# Nanobody design against a Dinophyceae SUI1 domain-containing protein

Target, a SUI1 domain-containing protein from Dinophyceae: MDFAGFEGGGGFDKSDADSNKVHIRMQQRNGRKSWTTVAGFPESVRLPKTGTVLAVDFDKILRALKKTFKTNGVLIKDAEHGSVIQLQGDIRKEVAEFLIEVTAIITKDKVMVHGA

Starting nanobody, numbered sequentially along the chain: EVQLVESGGGTVQPGGSLRLSCEVSGTISRSRNMGWDRQAPGKQRELVATILKEVIPLYADSVKGRFAISRDKDKNTVYLEMNNLKPEDTAVYYCDVQSKSILSDDDPHSWGQGTQVTVSS

The two are predicted to dock like this:
Amino acid sequence: MDFAGFEGGGGFDKSDADSNKVHIRMQQRNGRKSWTTVAGFPESVRLPKTGTVLAVDFDKILRALKKTFKTNGVLIKDAEHGSVIQLQGDIRKEVAEFLIEVTAIITKDKVMVHGA
Amino acid sequence: EVQLVESGGGTVQPGGSLRLSCEVSGTISRSRNMGWDRQAPGKQRELVATILKEVIPLYADSVKGRFAISRDKDKNTVYLEMNNLKPEDTAVYYCDVQSKSILSDDDPHSWGQGTQVTVSS
Repeated sequence: MDFAGFEGGGGFDKSDADSNKVHIRMQQRNGRKSWTTVAGFPESVRLPKTGTVLAVDFDKILRALKKTFKTNGVLIKDAEHGSVIQLQGDIRKEVAEFLIEVTAIITKDKVMVHGA
Repeated sequence: EVQLVESGGGTVQPGGSLRLSCEVSGTISRSRNMGWDRQAPGKQRELVATILKEVIPLYADSVKGRFAISRDKDKNTVYLEMNNLKPEDTAVYYCDVQSKSILSDDDPHSWGQGTQVTVSS
């Protein structure tokens, strides 16, 4: 019961892969509205050679997504999940491909697209 | 082989501004990231700004809000606008071409001779 996540003492830093993944979901509301959410995208990047930390500009990512997919969107700040990107429409796959290809910060194995 | 030529350095007062330019010659993959490093005397070289695939700028915390990186549409020129300069910004600034992923341990493919920026009181 109190398995508290403190049991991840393996030698691999990726033992918590699901918690370290980017989650892309669709939410459908009354009236045929839907939106795509992106949670867990890294807020910063640490360079392995120097240890330098670079901040990720979520406003620029949001702007690029809105322009590319000709849709509306917002950033939602959440204490548990960090910055969450919300876009109108069901564009989960397209958003995943954009984040992988354009940012190159995350790889395909780090992205979960829910509810295909 | 790629050659990078930096320009635009100089001496300015604290609070001043400079614009660095980097002209790139040779063949570079379009998927490469480009950025600016700096090295002050007695310090390690540090990446201060990079632009991912012409779209997403990233900045070190020490320069965020003061520096702006941009890349020309033709991808052969990279700029660094530096505003509100401080004495701790004094360094040789290098333009570089970085690996496809900034998470890679690979060194940059190449960098130029550098341009001196001096912020004197």

All structures and binding outcomes below were computed, and none was measured.

## 1. Lys53Gly + Ile56Leu + Asp105Gly

This mutant had reduced predicted binding compared with the starting nanobody, which remained the working design. In CDR2, Lys53 had hydrogen-bonded to the backbone of target Glu101 and Ile56 had rested against target Ile61, while Asp105 in CDR3 had touched target Pro48. The mutant could not be placed reliably, so its contacts were unknown.

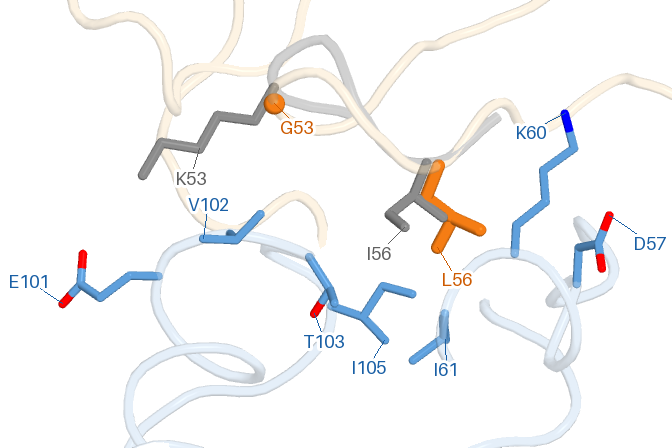
Ile56Leu and Lys53Gly near target Ile61, Glu101 and Val102, with old side chains in gray, new ones in orange and target residues in blue. In every panel, a dashed line is a polar contact in that particular model; some don't hold up in repeat predictions, and the text doesn't count them.

## 2. Tyr59Ile

Tyr59Ile improved predicted binding and entered the working design. This CDR2 position kept its backbone hydrogen bond with target Ala55, and framework Asp61 gained a backbone bond and contact with Val53 on the same target strand. Isoleucine favors extended backbones, which may have helped the chains pair.

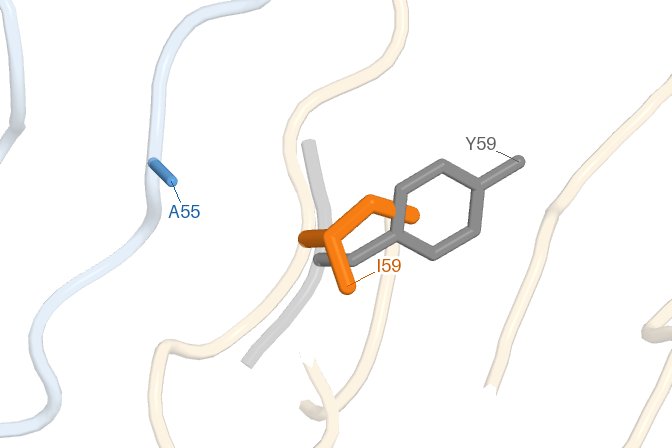
Tyr59Ile beside target Ala55.

## 3. Ile56Phe + Lys100Arg

The modelled interaction got weaker with this pair. Phe56 added target Thr103 to the existing Ile61 contact, but Arg100 in CDR3 found no steady partner where lysine had grazed target Ala104. CDR3 gained contacts around target Lys49 and Thr50 while losing Ser101's hydrogen bond to target Ala104 and Leu103's contact with target Val45.

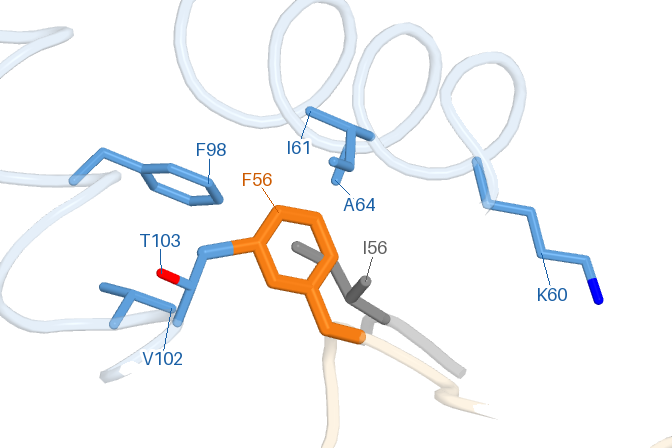
Ile56Phe near target Ile61, Val102 and Thr103.

## 4. Leu52Phe + Lys100Arg

Predicted binding fell sharply for this mutant. Leu52 in CDR2 had lain against target Thr103, next to the Ala104 that the nanobody's Lys100 brushed. No dependable model of the complex emerged, leaving the cause unexplained.

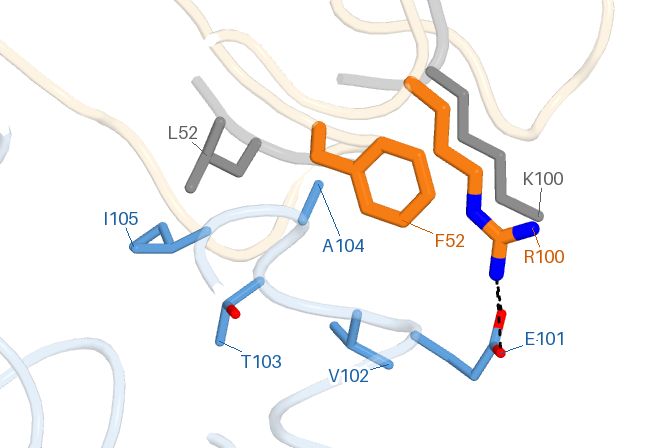
Leu52Phe and Lys100Arg by the target segment from Glu101 to Ile105.

## 5. Ile56Phe + Pro57Ala

These replacements made the modelled interaction much stronger, and both were carried forward. Where Ile56 had reached only target Ile61, Phe56 met a largely hydrophobic patch of target Phe41, Val56, Ile61, Thr103 and Ile105. Ala57 kept proline's contact with target Lys60 and added a backbone hydrogen bond with target Asp57.

Proline lacks a backbone NH, so removing it plausibly extended the strand pairing and let the ring settle more deeply than in mutant 3, though the two effects were not separated. The nanobody's Val55 also gained target Ala64 and Phe98, while its Lys53 and Ser101 lost their hydrogen bonds to the target.

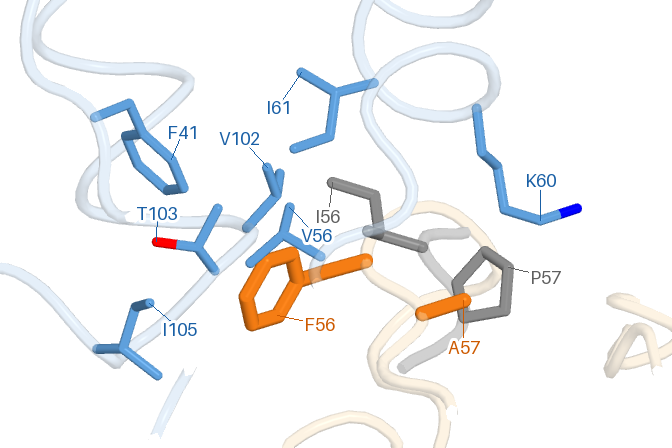
Ile56Phe and Pro57Ala among target Phe41, Val56, Lys60, Ile61, Thr103 and Ile105.

## 6. Leu52Phe + Glu54Pro

Predicted binding was reduced with this combination. Phe52 spread from target Thr103 onto Val102 and Ala104, and Pro54, like the glutamate before it, only skimmed target Lys60. These contacts did not explain the loss, although proline may have constrained the CDR2 turn.

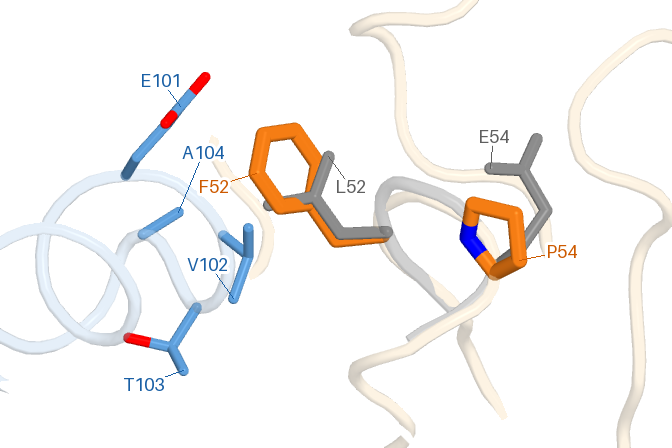
Leu52Phe and Glu54Pro, with target Glu101, Val102, Thr103 and Ala104.

## 7. Ile51Pro + Phe56Leu + Asp106Phe

The modelled interaction became much weaker, and the mutant's position on the target was uncertain. Ile51 had touched target Lys60, Phe56 had filled the hydrophobic patch, and Asp106 in CDR3 had formed a salt bridge with target Lys49. A stiffer backbone, a smaller hydrophobic group or the missing charge could each have contributed.

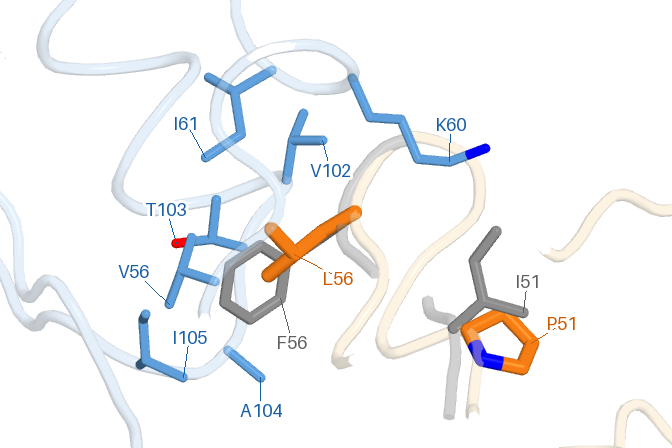
Phe56Leu and Ile51Pro near target Val56, Lys60, Ile61, Thr103 and Ile105.

## 8. Leu52Phe

Alone, Leu52Phe left predicted binding essentially unchanged and was not kept. The ring again covered target Val102, Thr103 and Ala104, but the nanobody's Asp105 lost its contacts with target Leu47, Pro48 and Lys49, perhaps offsetting the gain. The comparison pointed to Glu54Pro as the liability in mutant 6.

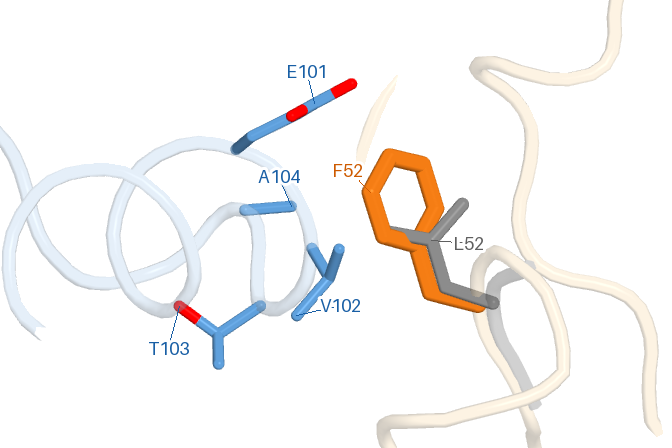
Leu52Phe next to target Val102, Thr103 and Ala104.

## 9. Leu52Phe + Gln98Arg + Lys100Arg

Predicted binding improved, and all three replacements joined the working design. Phe52 lay against target Val102 instead of Thr103. Arg100, replacing a lysine that now had no steady partner, hydrogen-bonded to the backbone of target Glu101 and Val102. These sit at the end of a helix, where free carbonyls suit a positively charged donor.

CDR3 also gained contacts with target Val45 and Leu47, while Ile51 and Val55 in CDR2 lost some of theirs. Position 98 in CDR3 had no lasting target contact before or after. The contrast with mutant 4 suggested that Phe52 and Arg100 depended on Arg98, on the earlier changes at 56 and 57, or on both.

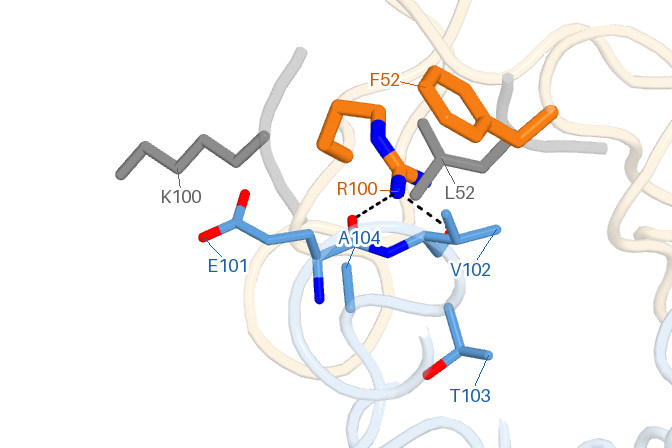
Leu52Phe and Lys100Arg alongside target Glu101, Val102, Thr103 and Ala104.

## 10. Leu58His + Ile102Gln

This pair greatly reduced predicted binding and gave no trustworthy bound structure. Leu58 in CDR2 had nestled against target Val45, Leu54 and Val56, and Ile102 in CDR3 against target Leu47. Both replacements brought polar groups to hydrophobic strand surfaces, a likely cost that could not be divided between them.

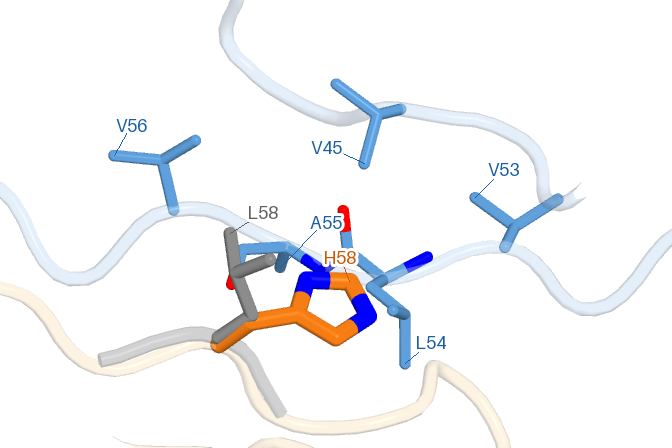
Leu58His, laid onto the earlier design's pose, near target Val45, Leu54 and Val56.

## 11. Val55Met + Ile59Tyr + Arg100Lys

The modelled interaction stayed about the same, so the working design stood. Met55 reached beyond target Ala64 to Phe98 and Val102. Tyr59 kept the bond with target Ala55 and touched target Asp57, but the nanobody's Asp61 left target Val53. Lys100 retained the hydrogen bond to target Glu101 but not to Val102. Gains and losses may have cancelled.

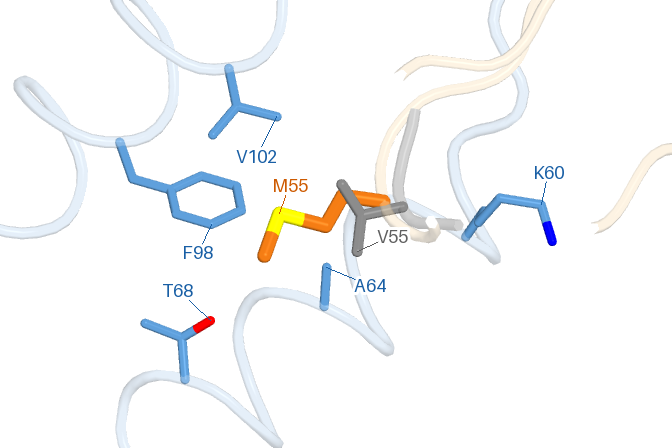
Val55Met near target Ala64, Phe98 and Val102.

## 12. Phe52Asn

Phe52Asn weakened the modelled interaction. Asparagine traded the ring's contact with target Val102 for a hydrogen bond to that residue's backbone, and the nanobody's Val55 lost target Ala64. The new bond apparently did not repay the lost nonpolar contact.

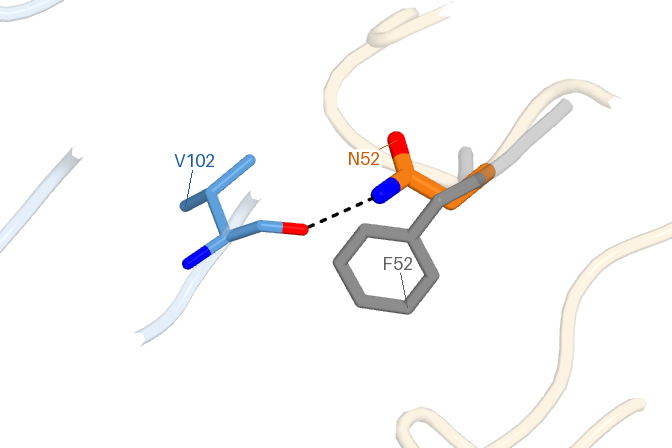
Phe52Asn beside target Val102.

## 13. Phe56Ile + Leu103Ile + Asp106Val

Predicted binding dropped steeply with these replacements. Ile56 held target Ile61 and Thr103 but no longer reached Ile105, and Ile103 in CDR3 kept target Ile105 but lost Val45. Val106 gave up aspartate's contacts with target Leu47 and Lys49, including a hydrogen bond to the Lys49 backbone. New CDR2 contacts through Ile51 and Val55 evidently did not compensate.

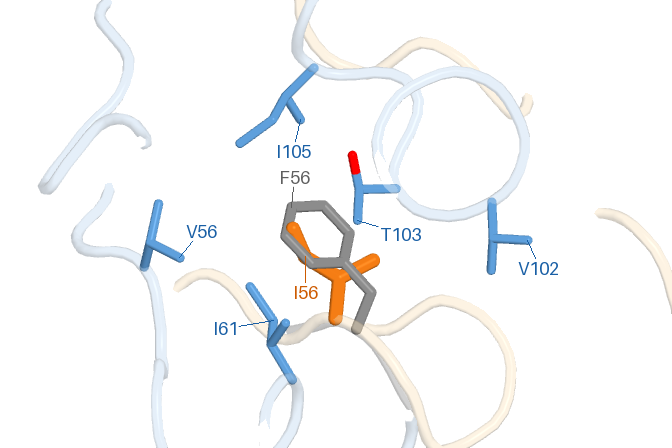
Phe56Ile among target Ile61, Thr103 and Ile105.

## 14. Val55Leu + Arg100Pro + Leu103Trp

The modelled interaction was far weaker for this mutant. Leu55 added target Val102, and Trp103 added target Pro48 and a hydrogen bond to the backbone of target Ala104. Pro100, however, could not donate arginine's hydrogen bonds, and framework Leu47, Asp61 and Ile69 each lost a target contact. The proline or the bulky tryptophan may have disturbed the overall fit.

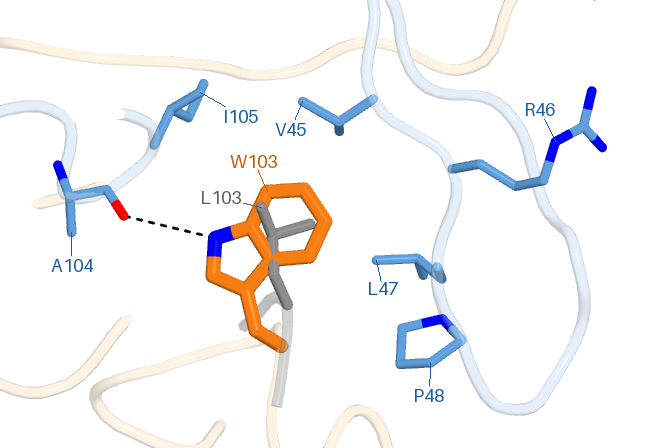
Leu103Trp near target Val45, Pro48, Ala104 and Ile105.

## 15. Glu54Asp

Predicted binding was effectively unchanged by Glu54Asp, which was not adopted. Both acidic side chains made only glancing contact with target Lys60, so shortening this one probably mattered little.

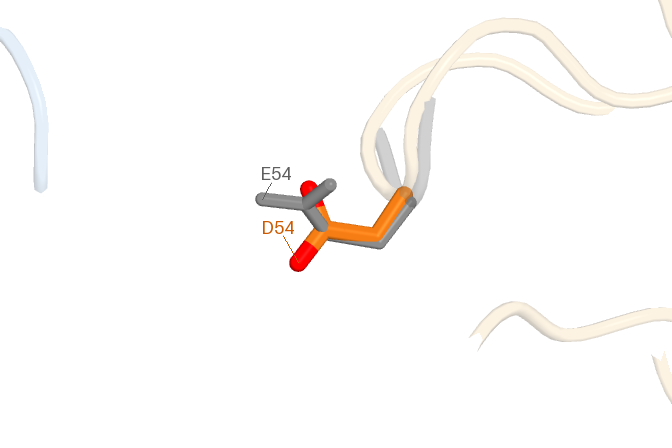
Glu54Asp, with no target residue close enough to be drawn.

## 16. Phe52Val + Phe56Leu + Ile59Tyr

Together these replacements reduced predicted binding. Val52 merely brushed target Val102 and Thr103, while Leu56 reached the same partners as phenylalanine with a smaller surface. With Tyr59, the link between framework Asp61 and target Val53 disappeared again. Mutant 11 had tolerated that loss, hinting that the missing rings mattered, though neither was isolated here.

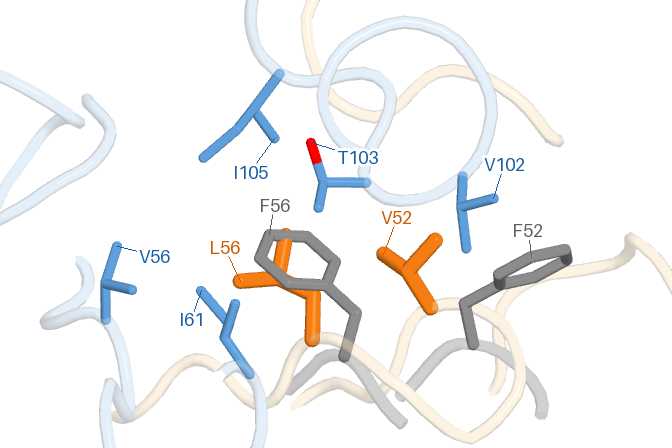
Phe56Leu and Phe52Val near target Ile61, Val102, Thr103 and Ile105.

## 17. Leu58Phe

Leu58Phe alone made the modelled interaction much weaker. The ring kept target Val45, Leu54 and Val56 and added Ile105, but framework Leu47 lost contact with target Leu47. The site appeared to be size-limited, with the larger side chain perhaps pushing the neighboring surfaces apart.

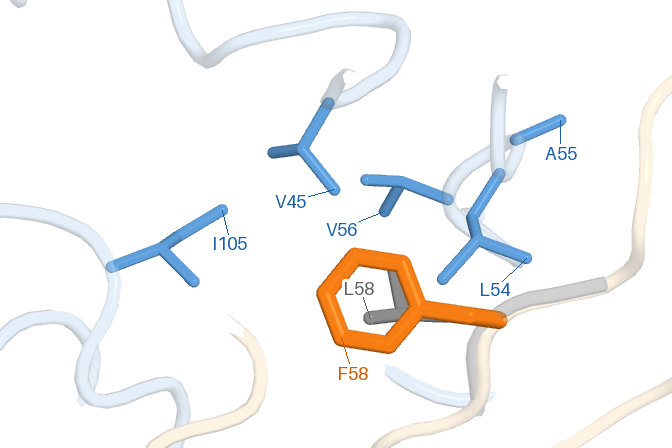
Leu58Phe among target Val45, Leu54, Val56 and Ile105.

## 18. Val55Ile + Ile59Glu + Arg100Tyr

Predicted binding declined for this mutant. Ile55 added target Val102. Glu59 kept the backbone bond with target Ala55 but put a negative charge near target Asp57, and framework Asp61 again left target Val53. Tyr100 touched target Ala104 without making arginine's hydrogen bonds. Repulsion and lost bonds probably outweighed the extra nonpolar contact.

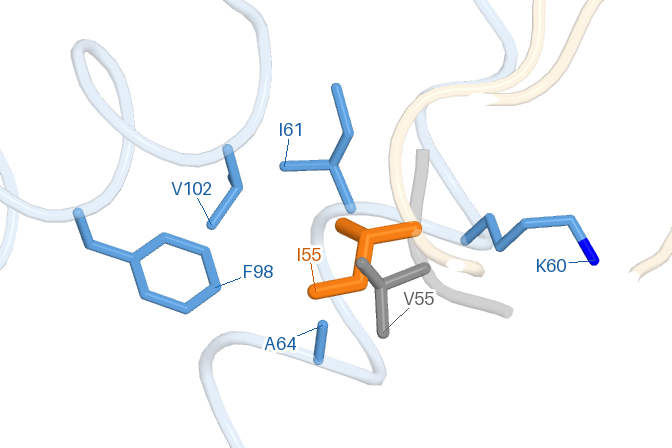
Val55Ile near target Ala64, Phe98 and Val102.

## The best design and what the target wants

Mutant 9 was the best overall, carrying Leu52Phe + Ile56Phe + Pro57Ala + Tyr59Ile + Gln98Arg + Lys100Arg. Its predicted binding was much stronger than the starting nanobody's, and its interface was modelled with confidence.

Final sequence: EVQLVESGGGTVQPGGSLRLSCEVSGTISRSRNMGWDRQAPGKQRELVATIFKEVFALIADSVKGRFAISRDKDKNTVYLEMNNLKPEDTAVYYCDVRSRSILSDDDPHSWGQGTQVTVSS

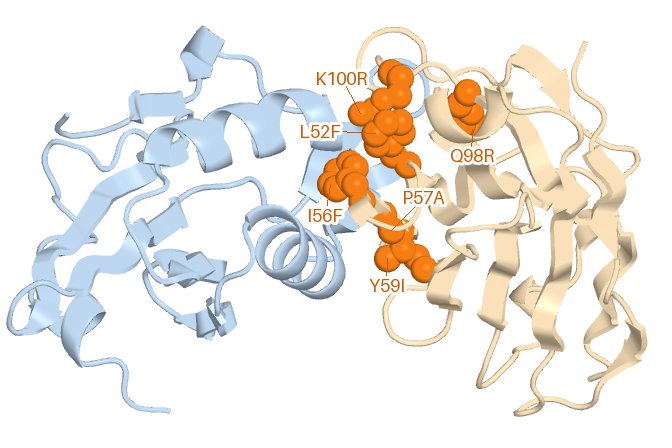
The whole final complex, with the target in pale blue, the nanobody in pale orange and side chains that differ from the start as orange spheres.

The predictions favored backbone pairing of nanobody positions 57, 59 and 61 with target Asp57, Ala55 and Val53. That meant a residue with a free NH at 57, such as alanine, and isoleucine at 59. Around this pairing they favored well-fitted hydrophobic side chains: phenylalanine at 56 against target Ile61, Thr103 and Ile105, leucine at 58 against target Val45, Leu54 and Val56, and phenylalanine or leucine at 52 near target Val102 and Thr103.

In CDR3, the favored arrangement had Ile102 and Leu103 covering target Leu47, Val45 and Ile105, and acidic residues at 106 and 107 near target Lys49. It also had a basic hydrogen-bond donor at 100 facing the backbone of target Glu101 and Val102, although arginine there appeared in an improved mutant only alongside other changes.

The clearest replacements to avoid were phenylalanine at 58 and asparagine at 52. Evidence from combined replacements also argued against polar residues at 58 and 102, smaller side chains at 56, an acid at 59, loss of Asp106, and proline at 51, 54 or 100.